Interface edits in a minibinder against ArsD

The target is the arsenical resistance operon transcriptional repressor ArsD from a Verrucomicrobiales bacterium.

Target sequence: MAKLFFILIFMKNIQVYDPALCCPTGVCGPSVDPDLVRVSALIAKLKKDGHSVERYNLGQQPTEFITNSVVKTVLAEEGVECLPLIFIDGQLVSRGEYPDLSVWNGWLEDGSPEI

Starting binder sequence: SLEDRLARLLAEMKALLDEDDEAAKDLAFILFLVILNYIKQRLDQREEDPFTREEKRFYRRIMNELEEAVDRLNVSDRIRRQVRKIKRRLDDID

All structures and effects on binding are computed rather than measured, resting on a prediction model's assessment of the interface.

Round 1 edits the binder with Asn37→Leu, Tyr38→Asn and Ile79→His, which together are expected to reduce affinity sharply. In the starting design, the first incumbent, Asn37 hydrogen-bonds to the backbone of target Ala20, Tyr38 lies against target Ala20, Leu21 and Gly59, and Ile79 meets target Gly79. The variant cannot be placed reliably, so the loss cannot be traced to any one edit.

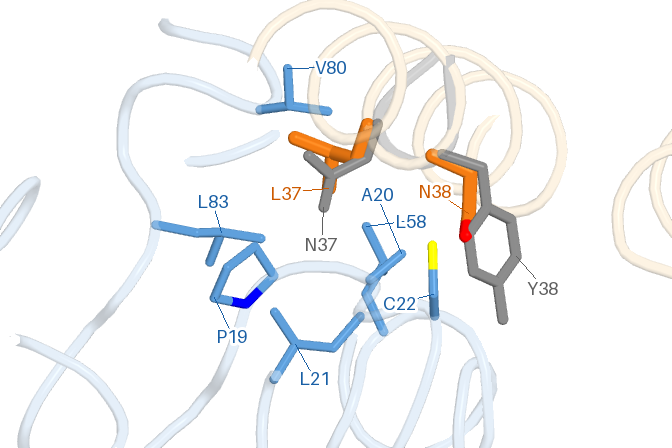
Asn37→Leu and Tyr38→Asn, overlaid on the incumbent's pose near target Pro19, Ala20 and Leu21, with old side chains gray, new ones orange and target residues blue. In every panel, a dashed line is a polar contact in that particular model; the text counts only contacts that most of the models share.

Round 2 combines Ile30→Tyr, Val34→Ile and Asp49→Thr, and a large reduction in affinity is expected. On binder helix 2, Tyr30 keeps target Ile66 but trades Pro62 for Phe65 and Leu75, while Ile34 retains valine's partners. The binder's loop residue 49 loses target Pro30, and its neighbor Glu48 loses target Ser31. A rigid ring may fit poorly at position 30, though that edit is not isolated.

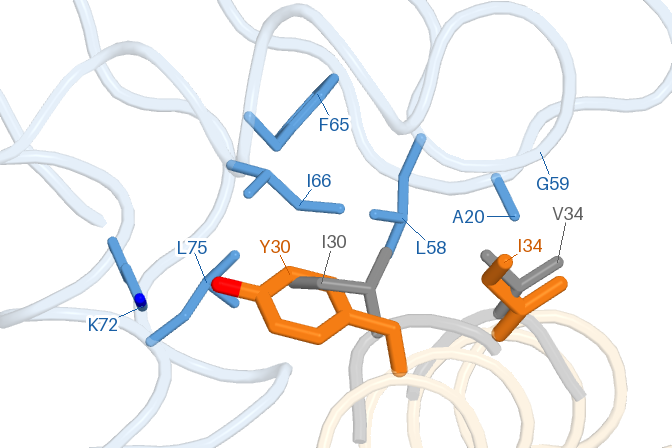
Ile30→Tyr and Val34→Ile beside target Leu58, Gly59, Phe65, Ile66 and Leu75.

In round 3, Phe29→Trp, Leu33→Glu and Gln45→Leu are expected to reduce affinity. Trp29 keeps target Leu75 and Ala76 and adds Lys72, while position 45 gives up only a marginal contact with target Cys28. Glu33 sits where leucine did, against target Leu75 and Val80. Holding a carboxylate against these hydrocarbon side chains plausibly costs more than the larger ring can return.

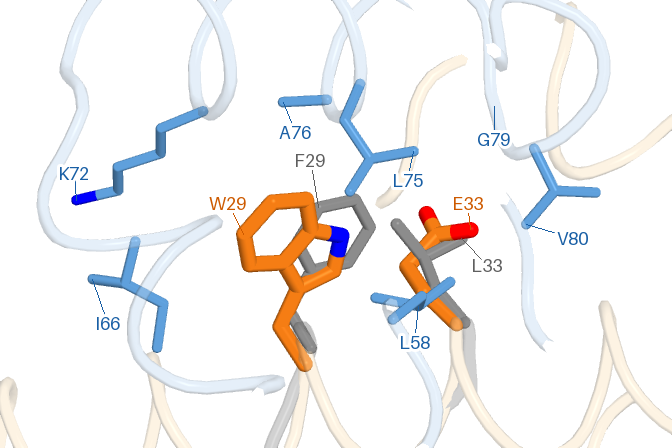
Leu33→Glu and Phe29→Trp near target Lys72, Leu75, Ala76 and Val80.

Round 4 introduces Phe29→Asp, Leu33→Val and Tyr38→Leu, a set expected to reduce affinity greatly. No dependable bound arrangement emerges. The incumbent's Phe29 and Leu33 jointly cover target Leu75, Ala76 and Val80, so a charge at one position and a shorter side chain at the other probably leave that nonpolar patch poorly matched. Losing the Tyr38 ring may add to the cost.

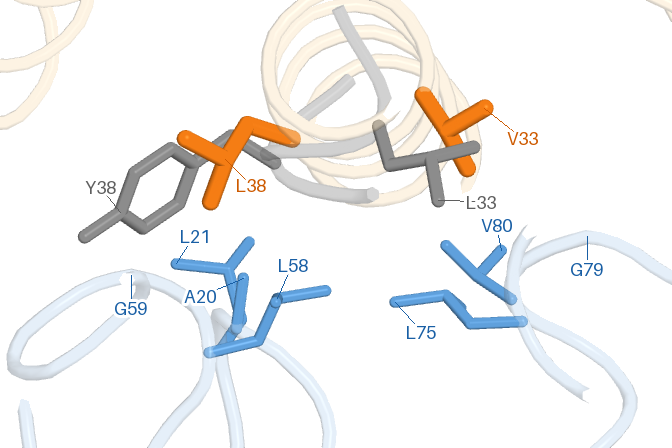
Leu33→Val and Tyr38→Leu with target Ala20, Leu21, Leu75 and Val80.

With Tyr38→Met and Gln45→Leu, round 5 is expected to reduce affinity. Tyrosine spans target Ala20, Leu21 and Gly59, whereas methionine only grazes Ala20, and binder Leu45 finds no lasting partner. A broad aromatic side chain seems to bridge these target loops better than a slender, flexible one.

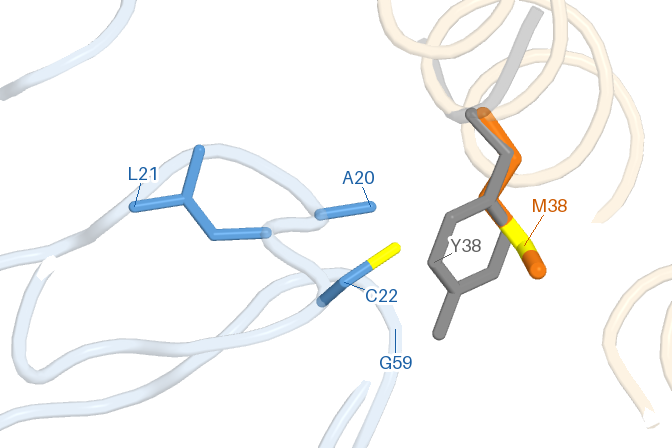
Tyr38→Met beside target Ala20, Leu21, Cys22 and Gly59.

Round 6 makes the edits Leu33→Asn, Gln41→Lys and Ser76→Thr, and predicted affinity falls steeply. In the incumbent, Gln41 rests on target Leu21 and Ser76 hydrogen-bonds to the backbone of target Glu77. The variant's placement is too uncertain to show what survives, but a polar amide facing target Leu75 and Val80 is a likely liability.

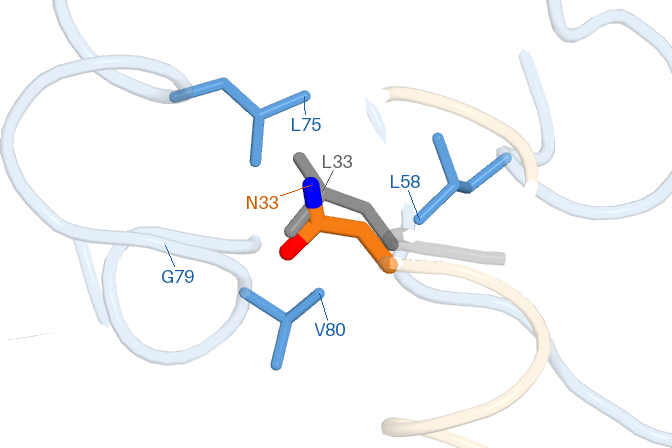
Leu33→Asn near target Leu58, Leu75, Gly79 and Val80.

Round 7 pairs Leu27→Phe with Gln45→Met and is expected to leave affinity about unchanged. Phe27 turns a glancing contact with target Ile66 into fuller packing, while Met45 makes no stable contact and binder Glu48 loses target Ser31. The added packing brings no evident net benefit, and the incumbent stays.

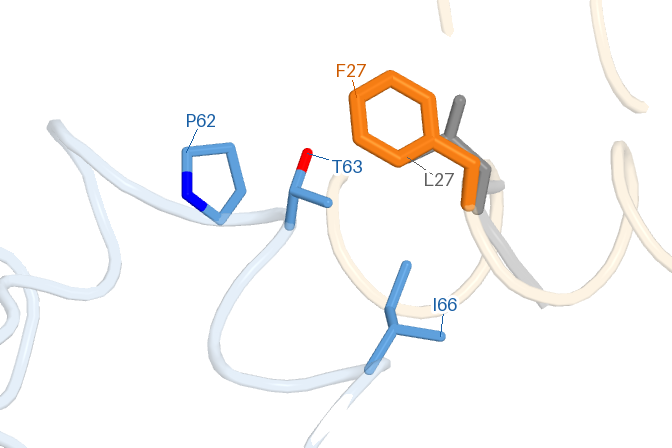
Leu27→Phe beside target Pro62, Thr63 and Ile66.

Leu33→Ser and Asn37→Leu, in round 8, are expected to reduce affinity substantially. The small, polar Ser33 loses target Leu75 and only brushes Leu58 and Val80. Leu37 keeps asparagine's packing against target Pro19, Ala20 and Val80, but its side chain cannot hydrogen-bond to the Ala20 backbone. Either loss could matter, although the thinner nonpolar cover at position 33 fits the earlier rounds.

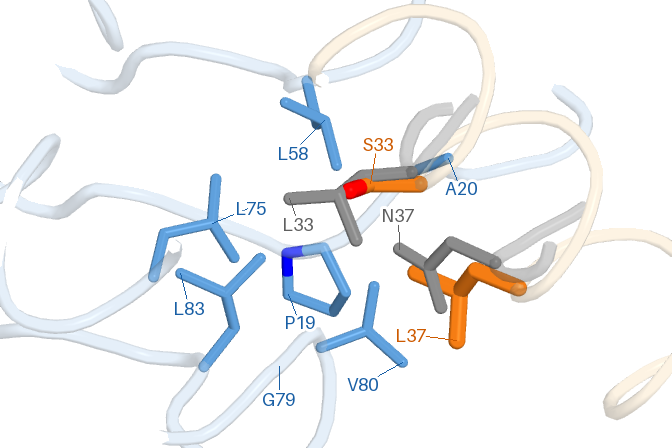
Asn37→Leu and Leu33→Ser with target Pro19, Ala20, Leu75 and Val80.

Round 9 brings together Leu27→Phe, Ser76→Asn and Ile79→Lys, with much lower affinity expected. The model settles on no trustworthy pose. Because Phe27 is tolerated in round 7, suspicion falls on the other edits. Asn76 may disturb the hydrogen bond to the backbone of target Glu77, and Lys79 brings a charge to where helix 4 meets target Gly79.

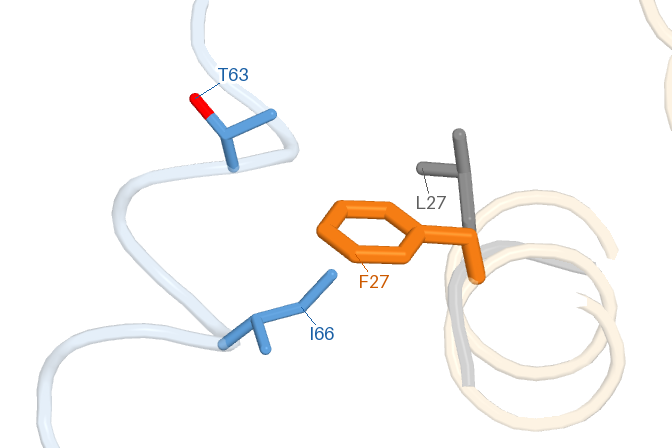
Leu27→Phe, overlaid on the incumbent's pose near target Thr63 and Ile66.

In round 10, the edits Val34→Ile and Gln41→Glu are expected to reduce affinity. Position 34 still meets target Leu58 and Gly59, and position 41 still meets target Leu21, so these contacts do not explain the result. Elsewhere, binder Asn37 loses target Pro19 and binder Glu48 loses target Ser31, which may reflect a small displacement of helix 2.

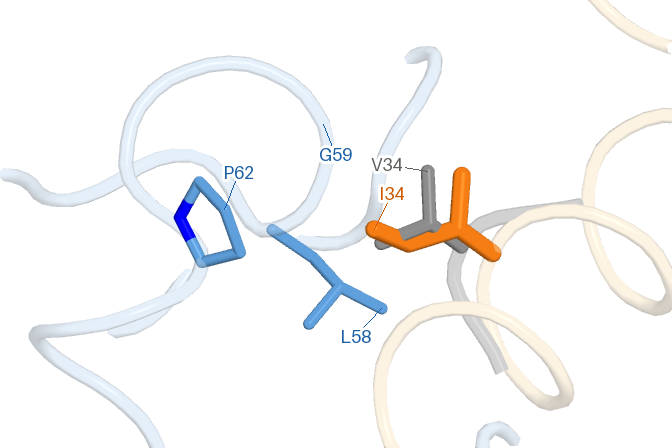
Val34→Ile beside target Leu58, Gly59 and Pro62.

Round 11 tries Phe29→His and Leu36→Lys, and a severe drop in affinity is predicted. The new contacts cannot be read with confidence. Histidine offers a smaller, more polar ring to target Leu75 and Ala76, and lysine replaces a leucine at the edge of target Val80, so both edits plausibly make the binder too polar for this surface.

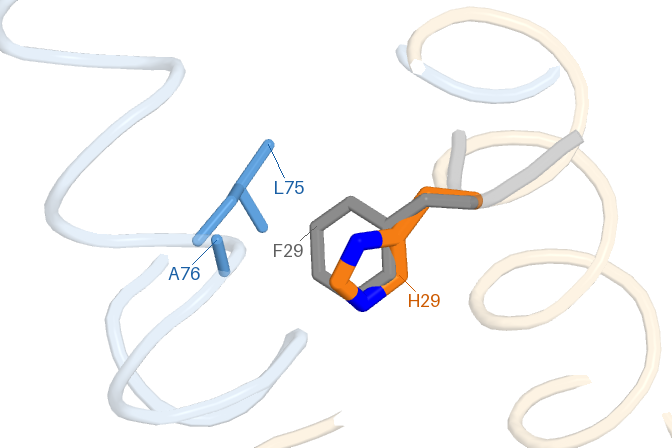
Phe29→His beside target Leu75 and Ala76.

The round 12 edits, Val34→Glu, Asp49→Leu and Arg78→Tyr, are expected to reduce affinity sharply. Glu34 keeps target Gly59 but loses Leu58, and nearby binder Asn37 no longer packs against target Pro19 and Ala20. Leu49 leaves target Pro30. Tyr78 exchanges a salt bridge with target Glu78 for a hydrogen bond to target Glu81. A long, charged side chain at position 34 is one plausible cause among these changes.

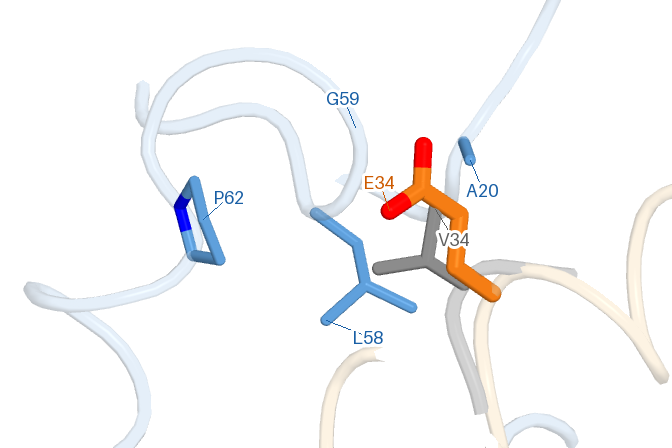
Val34→Glu near target Ala20, Leu58, Gly59 and Pro62.

Round 13 combines Leu9→Lys, Val34→Ala and Asn37→Tyr, which are expected to enhance affinity. On helix 1, Lys9 hydrogen-bonds to the backbone of target Gly59, whereas leucine had no regular partner. Ala34 keeps target Leu58 and releases Gly59. Tyr37 lies against target Pro19, Ala20 and Val80 without asparagine's hydrogen bond. Binder Asp26, Leu27 and Ile30 also gain packing against target Ile66, Pro62 and Leu58, respectively. The smaller residue at 34 may let helix 2 settle closer while the ring at 37 covers nonpolar surface, but no edit can be credited alone. All three are carried forward in the new incumbent.

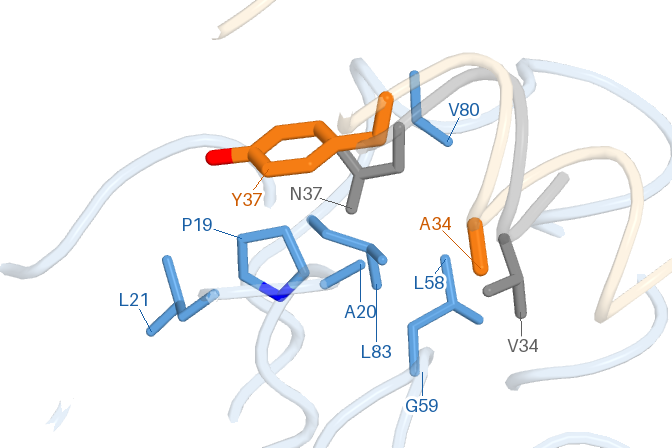
Asn37→Tyr and Val34→Ala with target Pro19, Ala20, Leu58, Gly59 and Val80.

In round 14, Leu33→Ala and Ile79→Leu are expected to reduce affinity relative to that incumbent. Ala33 only skims target Leu58, Leu75 and Val80, and Leu79 has a looser hold on target Gly79 than isoleucine does. Both replacements are nonpolar, which suggests that reach and shape matter here as well as hydrophobicity.

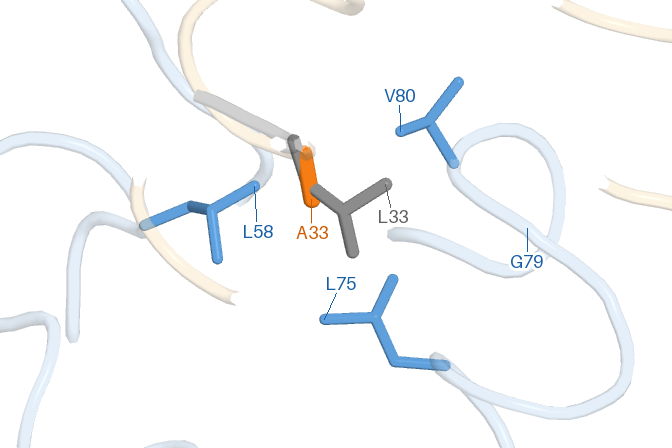
Leu33→Ala near target Leu58, Leu75, Gly79 and Val80.

Round 15 introduces Ile30→Met and Leu31→Tyr, and enhanced affinity is expected. Met30 preserves isoleucine's contacts with target Leu58, Pro62, Phe65 and Ile66 and extends to Leu75. Its unbranched, flexible side chain probably follows this hydrophobic surface more closely. Tyr31 rests on target Pro62 as leucine did, and aromatic rings often pair well with proline. Either edit may contribute, and both pass into the incumbent.

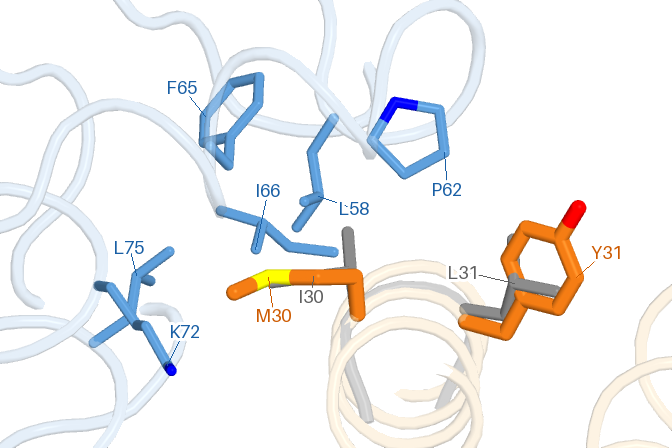
Ile30→Met and Leu31→Tyr beside target Leu58, Pro62, Phe65, Ile66 and Leu75.

Met30→Phe and Ile79→Ala, in round 16, are expected to reduce affinity greatly. The variant has no reliably modelled binding position, so any explanation is tentative. A stiff ring may not follow the surface that methionine fits, and alanine may be too short to reach target Gly79.

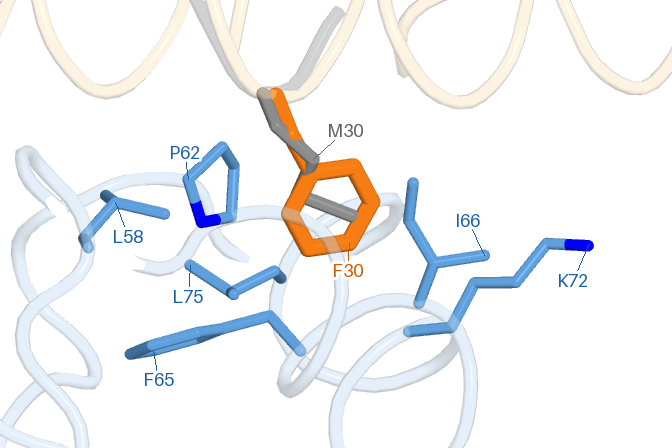
Met30→Phe near target Leu58, Pro62, Phe65, Ile66 and Leu75.

Round 17 applies Asp26→Gln, Met30→Phe and Arg78→Glu, with a large loss of affinity predicted. The neutral Gln26 stays against target Ile66 but forfeits the salt bridge to target Lys72. Phe30 gains target Lys72 and loses Pro62, while binder Phe29 comes away from target Leu75, possibly through crowding. The binder's new Glu78 lies against the target's own Glu78, where like charges may repel.

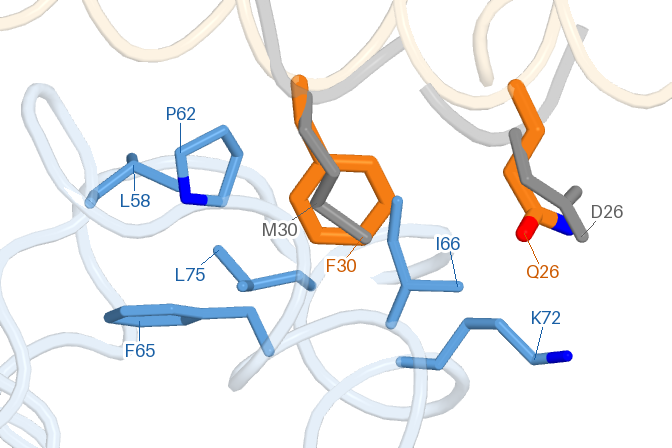
Met30→Phe and Asp26→Gln with target Pro62, Ile66, Lys72 and Leu75.

For Ala11→Arg and Arg78→Ala in round 18, essentially no change in affinity is expected. Position 11 on helix 1 has no consistent target contact in either form. The incumbent's Arg78 by now packs against target Glu78 without a salt bridge, and alanine keeps only faint contact with target Glu77 and Glu78. The arginine therefore appears dispensable, although neither edit is kept.

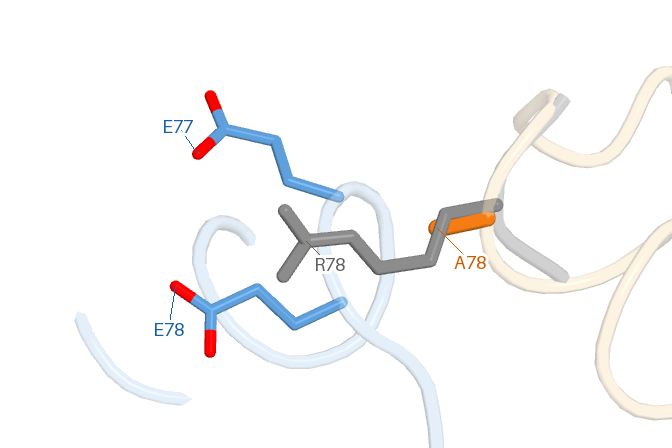
Arg78→Ala beside target Glu77 and Glu78.

Round 19 tests Phe29→Met, Met30→Phe and Leu33→Ile, which are expected to reduce affinity strongly. Met29 loses phenylalanine's hold on target Leu75 and Ala76. Phe30 spreads toward target Lys72 and Ala76 but again leaves Pro62, while Ile33 keeps target Leu75 and Val80 and adds Leu58 and Gly79. The new contacts apparently cannot make up for a disengaged position 29 and a redirected position 30.

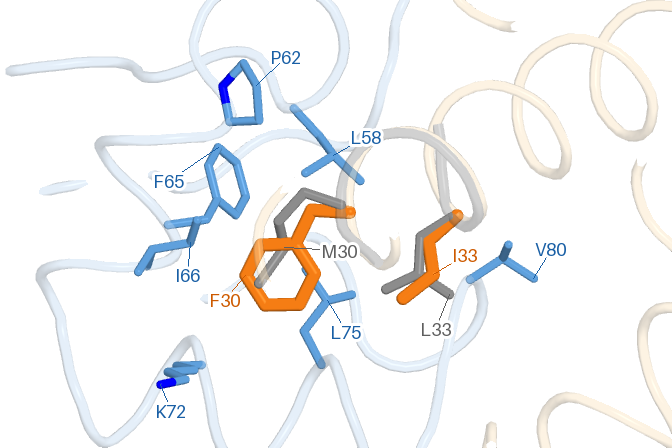
Met30→Phe and Leu33→Ile near target Leu58, Pro62, Lys72, Leu75 and Val80.

The best design overall is the incumbent from round 15, which carries Leu9→Lys, Ile30→Met, Leu31→Tyr, Val34→Ala and Asn37→Tyr. Its interface is modelled with confidence, and it is expected to bind more tightly than the starting design.

Final binder sequence: SLEDRLARKLAEMKALLDEDDEAAKDLAFMYFLAILYYIKQRLDQREEDPFTREEKRFYRRIMNELEEAVDRLNVSDRIRRQVRKIKRRLDDID

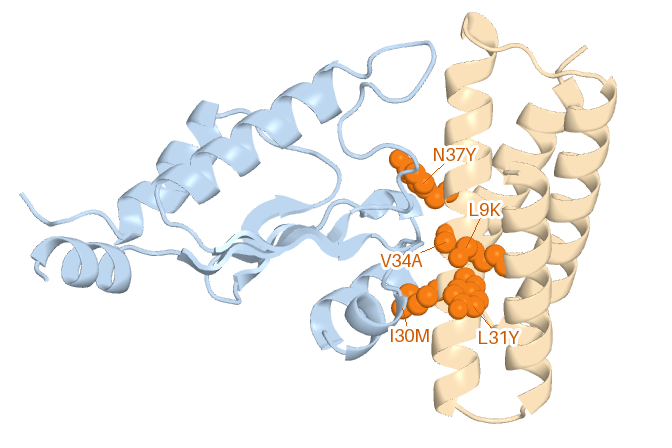
The final complex, with the target pale blue, the binder pale orange and side chains that differ from the start shown as orange spheres.

The predictions favor a binder whose helix 2 presents a closely fitted, mostly nonpolar face to ArsD. At its center, Phe29 and Leu33 cover target Leu75, Ala76 and Val80, and a flexible Met30 reaches from target Pro62 to Leu75. Around them, the favored combination has Tyr31 on target Pro62, a small Ala34 against target Leu58, and aromatic Tyr37 and Tyr38 along the target loop from Pro19 to Cys22. On helix 4, Ile79 meets target Gly79. Polar groups line the rim, where Asp26 pairs with target Lys72, and Lys9, Ser76 and Gln82 hydrogen-bond to the target backbone at Gly59, Glu77 and Glu78, respectively.

The predictions disfavor polar or shortened side chains at binder position 33, loss of the phenylalanine at 29 or the tyrosine at 38, residues larger than valine at 34, and replacement of Ile79. They also disfavor aromatic rings at 30, which lose target Pro62 wherever a pose can be read. Binder positions 11 and 45 appear to contribute little, and position 78 tolerates alanine. Because every round changes several residues at once, these preferences are inferred from combinations and are firmest where the same pattern recurs.